The starting design is a nanobody set against a mostly helical face of a DUF4250 domain-containing protein from Clostridioides difficile. All structures and binding effects described here are predicted by computation rather than measured in a laboratory.

Target sequence: MDRYTFDNLPIKEQIQYINNKLLEGNTLTNTCKDIGIGRTTIRNRFKQHGYEFNPTKKLYISIIEVVELESSSKVVRATLAMTIL

Starting nanobody: EVQLVESGGGLVQAGGSLRLFCAASGFTSSDSLTAWLRQAPGKRREWVALIWDDGKISYADSVKDRFTISRDNAKNTVSLQMNSLKPEDTAIYFCARRNPGFRYLWGQGTQVTVSS

Modelled complex:
Amino acid sequence: MDRYTFDNLPIKEQIQYINNKLLEGNTLTNTCKDIGIGRTTIRNRFKQHGYEFNPTKKLYISIIEVVELESSSKVVRATLAMTIL
Amino acid sequence: EVQLVESGGGLVQAGGSLRLFCAASGFTSSDSLTAWLRQAPGKRREWVALIWDDGKISYADSVKDRFTISRDNAKNTVSLQMNSLKPEDTAIYFCARRNPGFRYLWGQGTQVTVSS
């Protein structure tokens, strides 16, 4: 995808495109090179929209999604603990 | 035990201002990502302001230019100045801090109610 086409995507589609390339086994470096965009530009742009690279999932994930996943996990763990006690 | 405590919530008229505070006990690092989140009745929780570990700041579009996040590393506190408040800003506000390993801690929240 060229730089002009990429920059005109909605931000969620830009993030999805990058994540799809990562899932295919491409590096962020090569993906950014193919678009013609800097890695720092991608990182800062995604931070402005509340997205950051998650080293566990190896993808760009919204911070609110991480918080919601942890909330669901804590509820399950709390329920199990009350059952055992 | 590490705890986060939000304070500064209350009732305010539309167009008014409030300042929220997030205090942490037991934390030794002041460079963690800190987020202000909010949840209105019947709605999903959303982030409103972020201060990243490198000091960069992000705002949700709905609060941009009205809310200001700031950090005081010496006191291990983060605050949220909220100006030009609107009824749609009515929510429980939570402070969340990211620990190492990308785990979040958050407190009980503080209620902000904006009357028309």

Residues are numbered sequentially along each chain, without an antibody scheme. The nanobody's CDR2 lies over target N44, K47, Q48 and I63, while CDR3 reaches target E52, P55 and the helix from V66 to K74. The framework takes part too: L37, R45, W47 and W106 together cover the target's nonpolar I63, I64 and V67. Each design is compared with the reference, the best design so far, which at first is this starting sequence.

D54A+R103E is expected to hurt binding greatly. In the reference, D54 of CDR2 forms a salt bridge with target K47, and R103 of CDR3 just grazes target E70. The variant has no reliable placement on the target. Losing the bridge and bringing an acid near E70 are both plausible causes, but the paired changes cannot be separated.

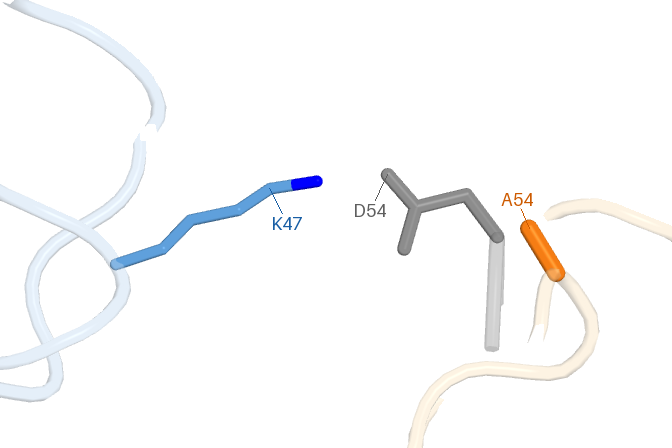
D54A beside target K47, with the variant laid onto the reference pose, the old side chain in gray, the new one in orange and the target in blue. The close-ups each come from a single predicted structure, whose polar contacts are dashed; the discussion ignores those that don't recur across predictions.

S58D gives a far poorer predicted binder. S58, in CDR2, hydrogen-bonds to the backbone of target K47 and rests against Q48; with aspartate, no dependable complex emerges. A hydroxyl can donate a hydrogen bond to a backbone carbonyl, whereas a carboxylate cannot, which may explain the loss.

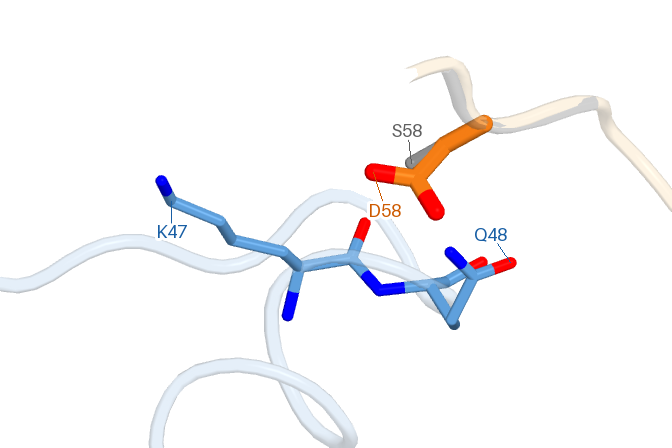
S58D, overlaid on the reference pose, with target K47 and Q48.

With L50R, the design is a much poorer predicted binder. L50 of CDR2 lies against target I63, and the arginine variant finds no convincing position. A long, charged side chain probably fits badly on this nonpolar surface, where it would have to give up its surrounding water.

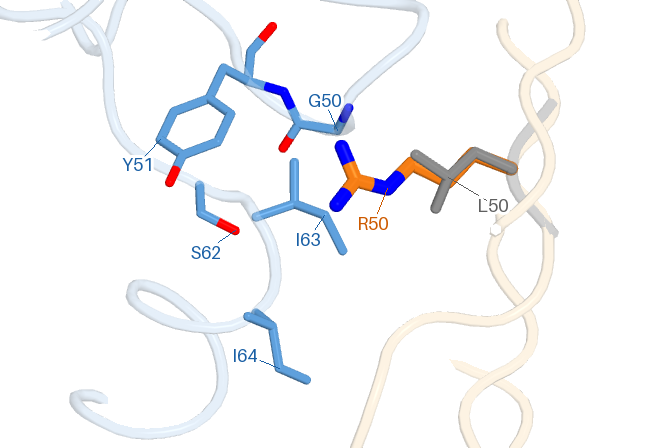
L50R, laid onto the reference pose, among target G50, Y51, S62, I63 and I64.

The change R98Y is expected to hurt severely. R98 in CDR3 makes a salt bridge with E52 on a target strand. Neutral tyrosine cannot replace that charge pairing, a likely reason why the variant's placement becomes uncertain.

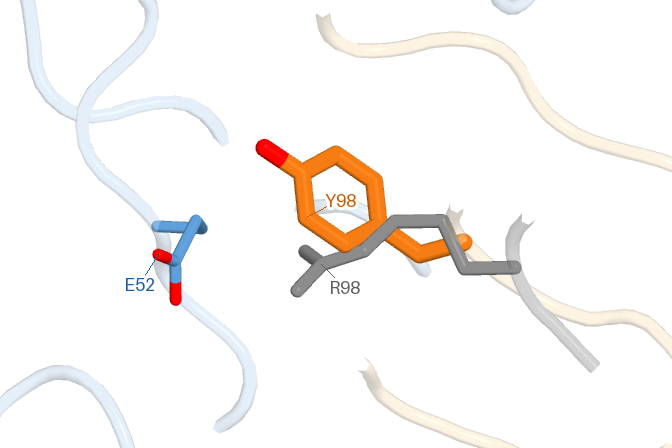
R98Y next to target E52.

R103E+Y104D makes a far poorer predicted binder. While R103 only skims target E70, its CDR3 neighbor Y104 lies across V66, V67 and E70 and uses its backbone to hydrogen-bond with E70 and K74. The new contacts cannot be assigned with confidence. Removing the ring and adding acids near E70 could each contribute.

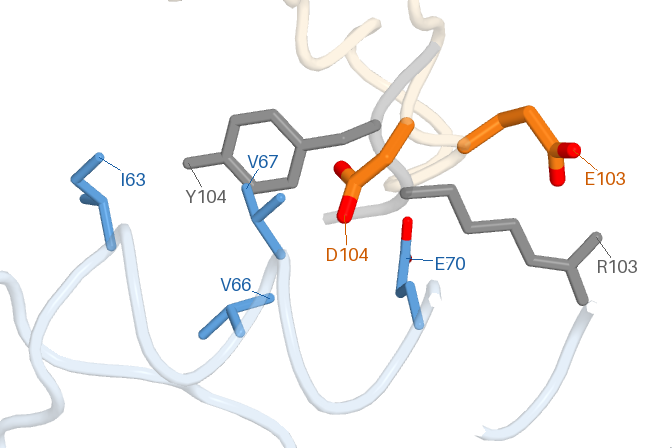
R103E+Y104D, superimposed on the reference pose, with target I63, V66, V67 and E70.

I57S+L105Q leaves predicted binding about unchanged, and the reference stays. Position 57 in CDR2 has no steady target contact with either side chain, and position 105 in CDR3 gives up only a faint touch on target K74. Elsewhere, binder W52 and S58 gain hydrogen bonds to the backbones of target K47 and Q48, respectively, and binder A35 meets I63. Meanwhile, binder W47 leaves target G50 and I63, and L50 also leaves I63. These gains and losses may cancel.

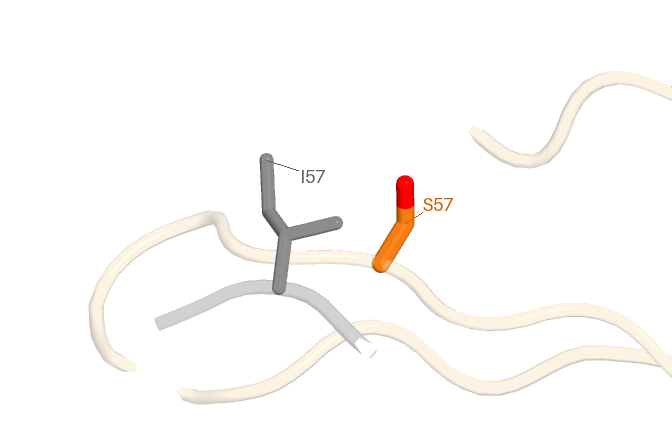
I57S, with no target residue near enough to draw.

The design carrying D31N+I57L is a poorer predicted binder. Neither D31 in CDR1 nor I57 in CDR2 touches the target consistently, yet the variant cannot be placed reliably. The contacts do not explain this result.

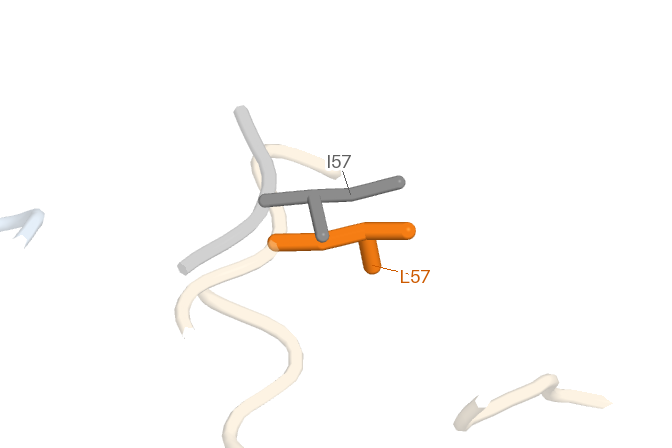
I57L, shown without target residues because none lies close by.

L50I+L105I is expected to help, and this design becomes the reference. I50 rests on target I63, as leucine did. I105 lacks the glancing contact of L105 with target K74, and binder W106 also parts from K74. Isoleucine keeps position 50 nonpolar but branches nearer the backbone, which may suit I63 better. However, no new contact accounts for the gain, and neither change can be credited alone.

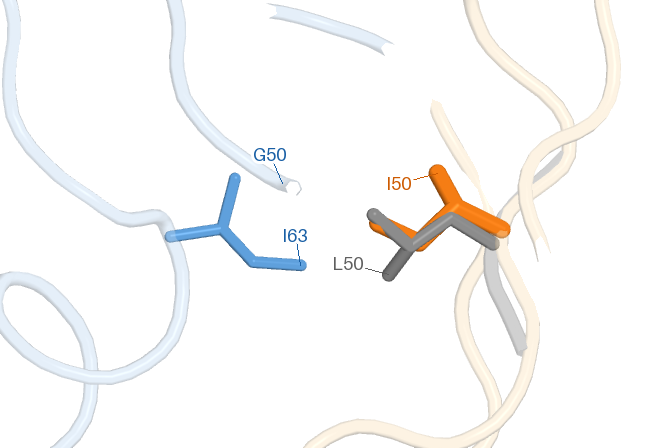
L50I beside target G50 and I63.

Against this new reference, S58F+F102W is a far poorer predicted binder. Phenylalanine removes the hydroxyl with which S58 can bond to the target K47 backbone, and adds bulk beside Q48. Tryptophan enlarges the CDR3 ring that sits on target P55. With no trustworthy arrangement to inspect, either change could be responsible.

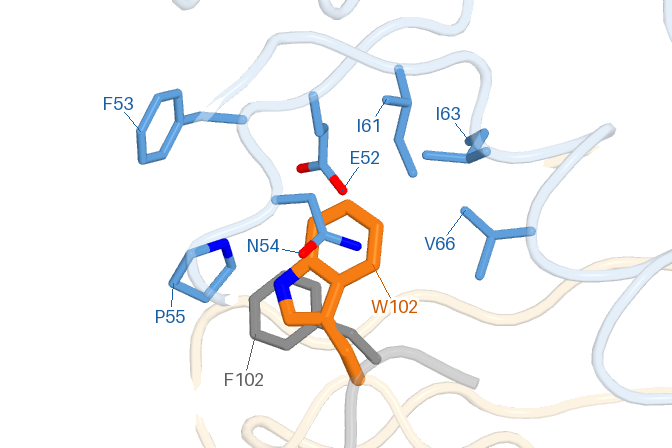
F102W with nearby target residues, including E52, F53, P55 and I63.

A large loss is predicted for F102S+Y104K, making it a much poorer binder in the model. In the reference, F102 covers target P55, and Y104 spans I63, V66, V67 and E70. The variant settles into no clear position. Lysine might in principle pair with E70, but stripping both rings from CDR3 probably sacrifices too much nonpolar contact.

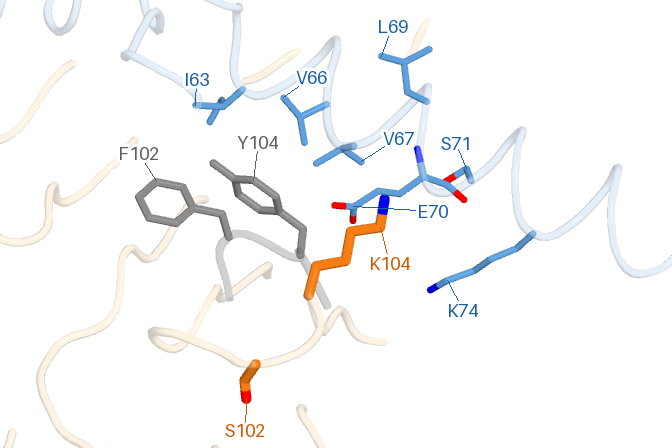
F102S+Y104K, laid onto the reference pose, with target residues including I63, V66, V67, E70 and K74.

F102Y is expected to make little difference and is not carried forward. Tyrosine sits on target P55 just as phenylalanine does, and binder W106 regains its contact with target K74. The ring seems sufficient here, with the added hydroxyl tolerated but bringing no clear benefit.

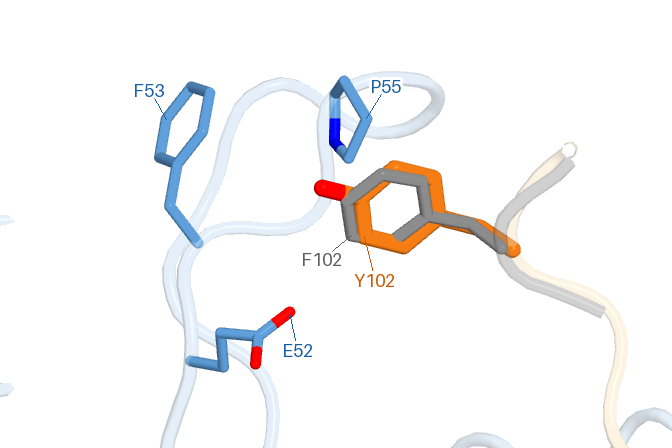
F102Y near target E52, F53 and P55.

W52F+Y104W is expected to hurt a great deal. W52 of CDR2 spreads over target K47, G50, E52 and I63, while Y104 follows the helix from I63 to E70. Both positions remain aromatic, yet no credible complex results. The smaller ring at 52 may leave a gap, or the larger one at 104 may crowd the helix.

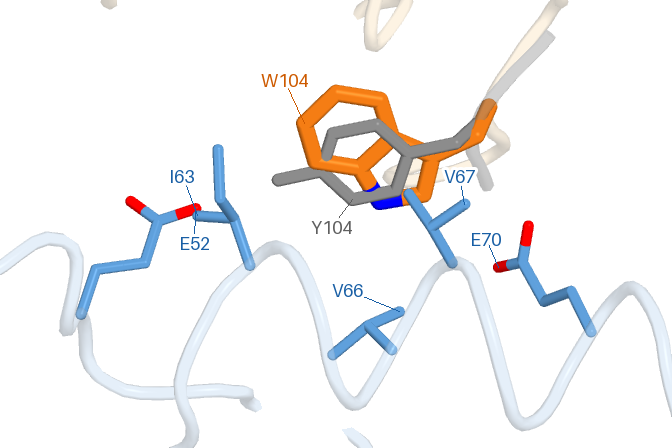
Y104W, overlaid on the reference pose, with target E52, I63, V66, V67 and E70.

K56L yields a better predicted binder and joins I50 and I105 in the reference. Both lysine and leucine at this CDR2 position lean on target N44. Across the interface, binder R103 now lies against target E70, and W106 against K74. Leucine plausibly helps by preserving the N44 contact while removing a positive charge near target K47.

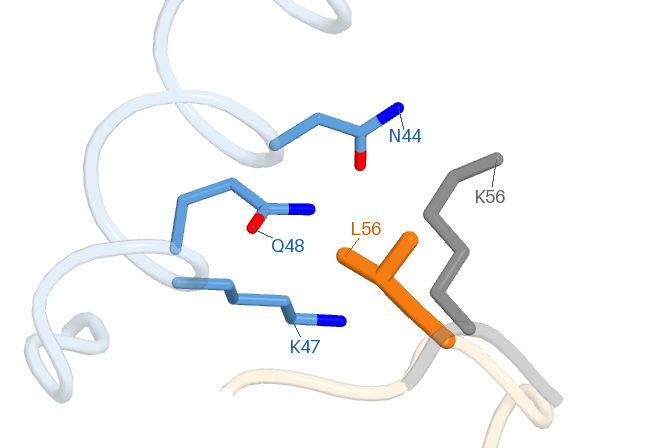
K56L with target N44, K47 and Q48.

Adding A35P is expected to hurt. A35 in CDR1 scarcely reaches target I63, and proline makes fuller contact with it. However, a salt bridge present in the reference, from framework R45 to target E68, disappears. Proline restricts the backbone and lacks an amide hydrogen, so it may disturb the fold enough to outweigh the local gain.

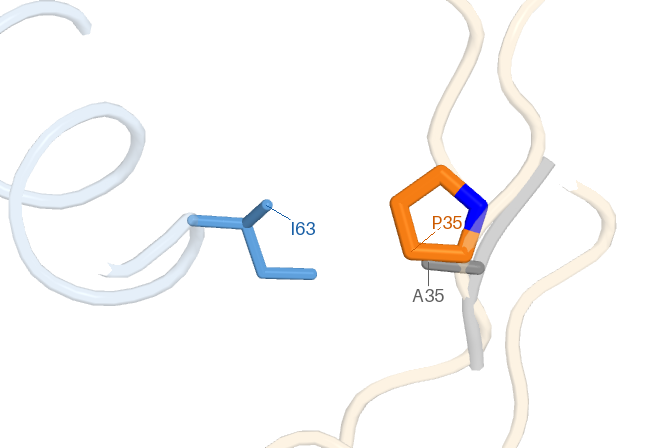
A35P beside target I63.

L56M+R98H produces a much poorer predicted binder. M56 keeps the contact with target N44 and extends to K47 and Q48. H98, though, has no lasting target contact where arginine paired with E52, and the bridge from binder R45 to target E68 is also lost. Histidine is shorter and mostly neutral, and the earlier R98Y result makes position 98 the likelier cause.

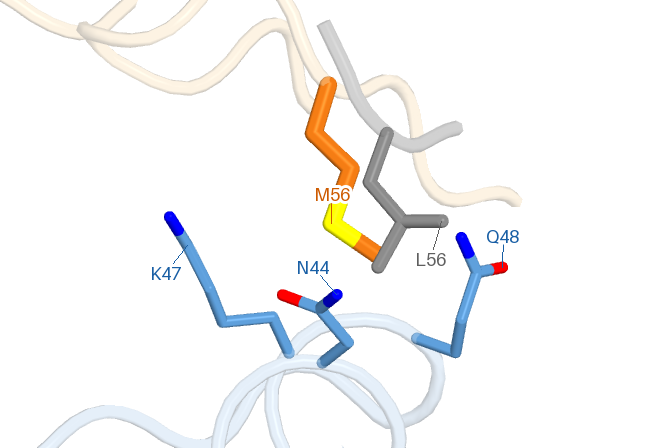
L56M alongside target N44, K47 and Q48.

With L56A, the design is a poorer predicted binder. Leucine reaches target N44, whereas alanine merely brushes K47. Since both are uncharged, this suggests that position 56 needs enough length to reach the target helix, and that removing lysine's charge is only part of leucine's advantage.

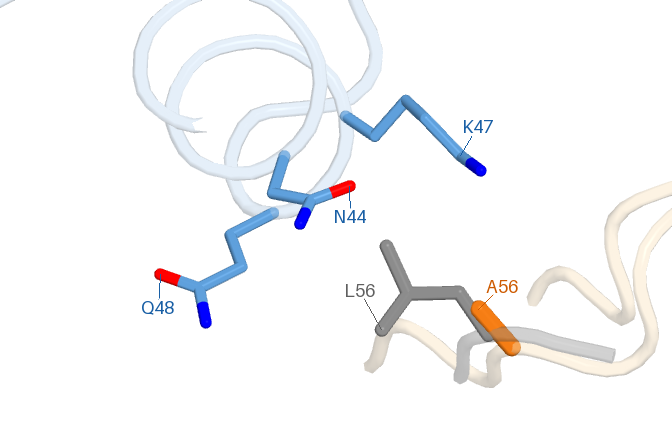
L56A near target N44, K47 and Q48.

L33F+S58G is expected to hurt badly. In CDR1, L33 hardly meets target E52, while F33 settles on I63. G58 loses serine's hydrogen bond to the target K47 backbone and retains only a light touch on Q48. Binder W52 now bonds to that backbone, L56 contacts Q48, and the I57 backbone bonds to Q48. But binder W47 and I50 both come away from target I63, and R45 loses its bridge to E68. The new contacts apparently fail to repay those lost, though neither change is tested alone.

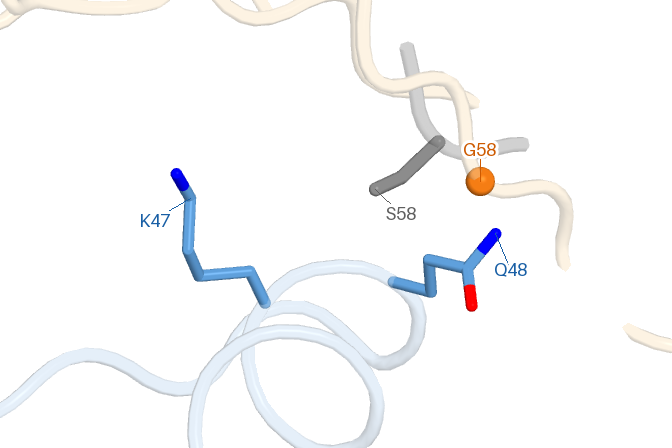
S58G with target K47 and Q48.

The best design overall carries L50I+K56L+L105I. It is a far better predicted binder than the starting nanobody, although confidence in its modelled interface is only moderate.

Final nanobody: EVQLVESGGGLVQAGGSLRLFCAASGFTSSDSLTAWLRQAPGKRREWVAIIWDDGLISYADSVKDRFTISRDNAKNTVSLQMNSLKPEDTAIYFCARRNPGFRYIWGQGTQVTVSS

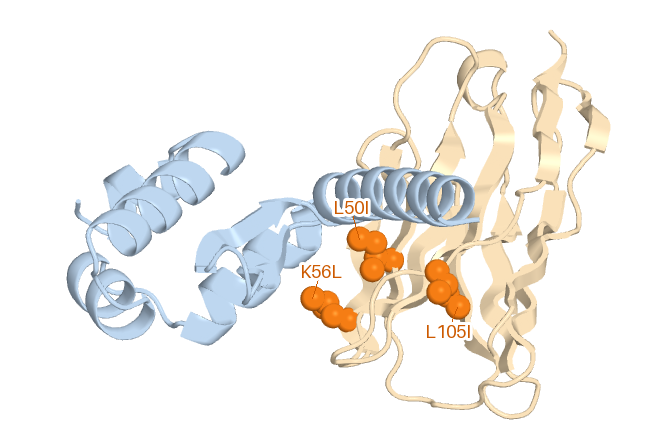
The whole final complex, with the target in pale blue, the binder in pale orange and the side chains changed by L50I+K56L+L105I as orange spheres.

The predictions favor a binder that covers the target's I63, I64, V66 and V67 with nonpolar and aromatic side chains. Binder L37, W47, I50, W52, Y104 and W106 carry this part of the interface. Isoleucine at 50 is favored in combination with isoleucine at 105, which has no steady contact of its own. Position 56 does best with leucine, uncharged and long enough to reach target N44, and position 102 accepts either phenylalanine or tyrosine against target P55.

Around this surface, the favored design keeps specific polar partners: binder R98 with target E52, D54 with K47, R45 with E68, and the small hydroxyl of S58 with the K47 backbone. Single changes support R98 and S58 most directly, and also argue against arginine at 50, proline at 35 and alanine at 56. Paired changes suggest, less specifically, avoiding acids near target E70, the removal of D54, glycine or a bulky ring at 58, and resized or missing rings at 52 and 104. An added contact is not expected to help if it comes at the cost of these established pairings.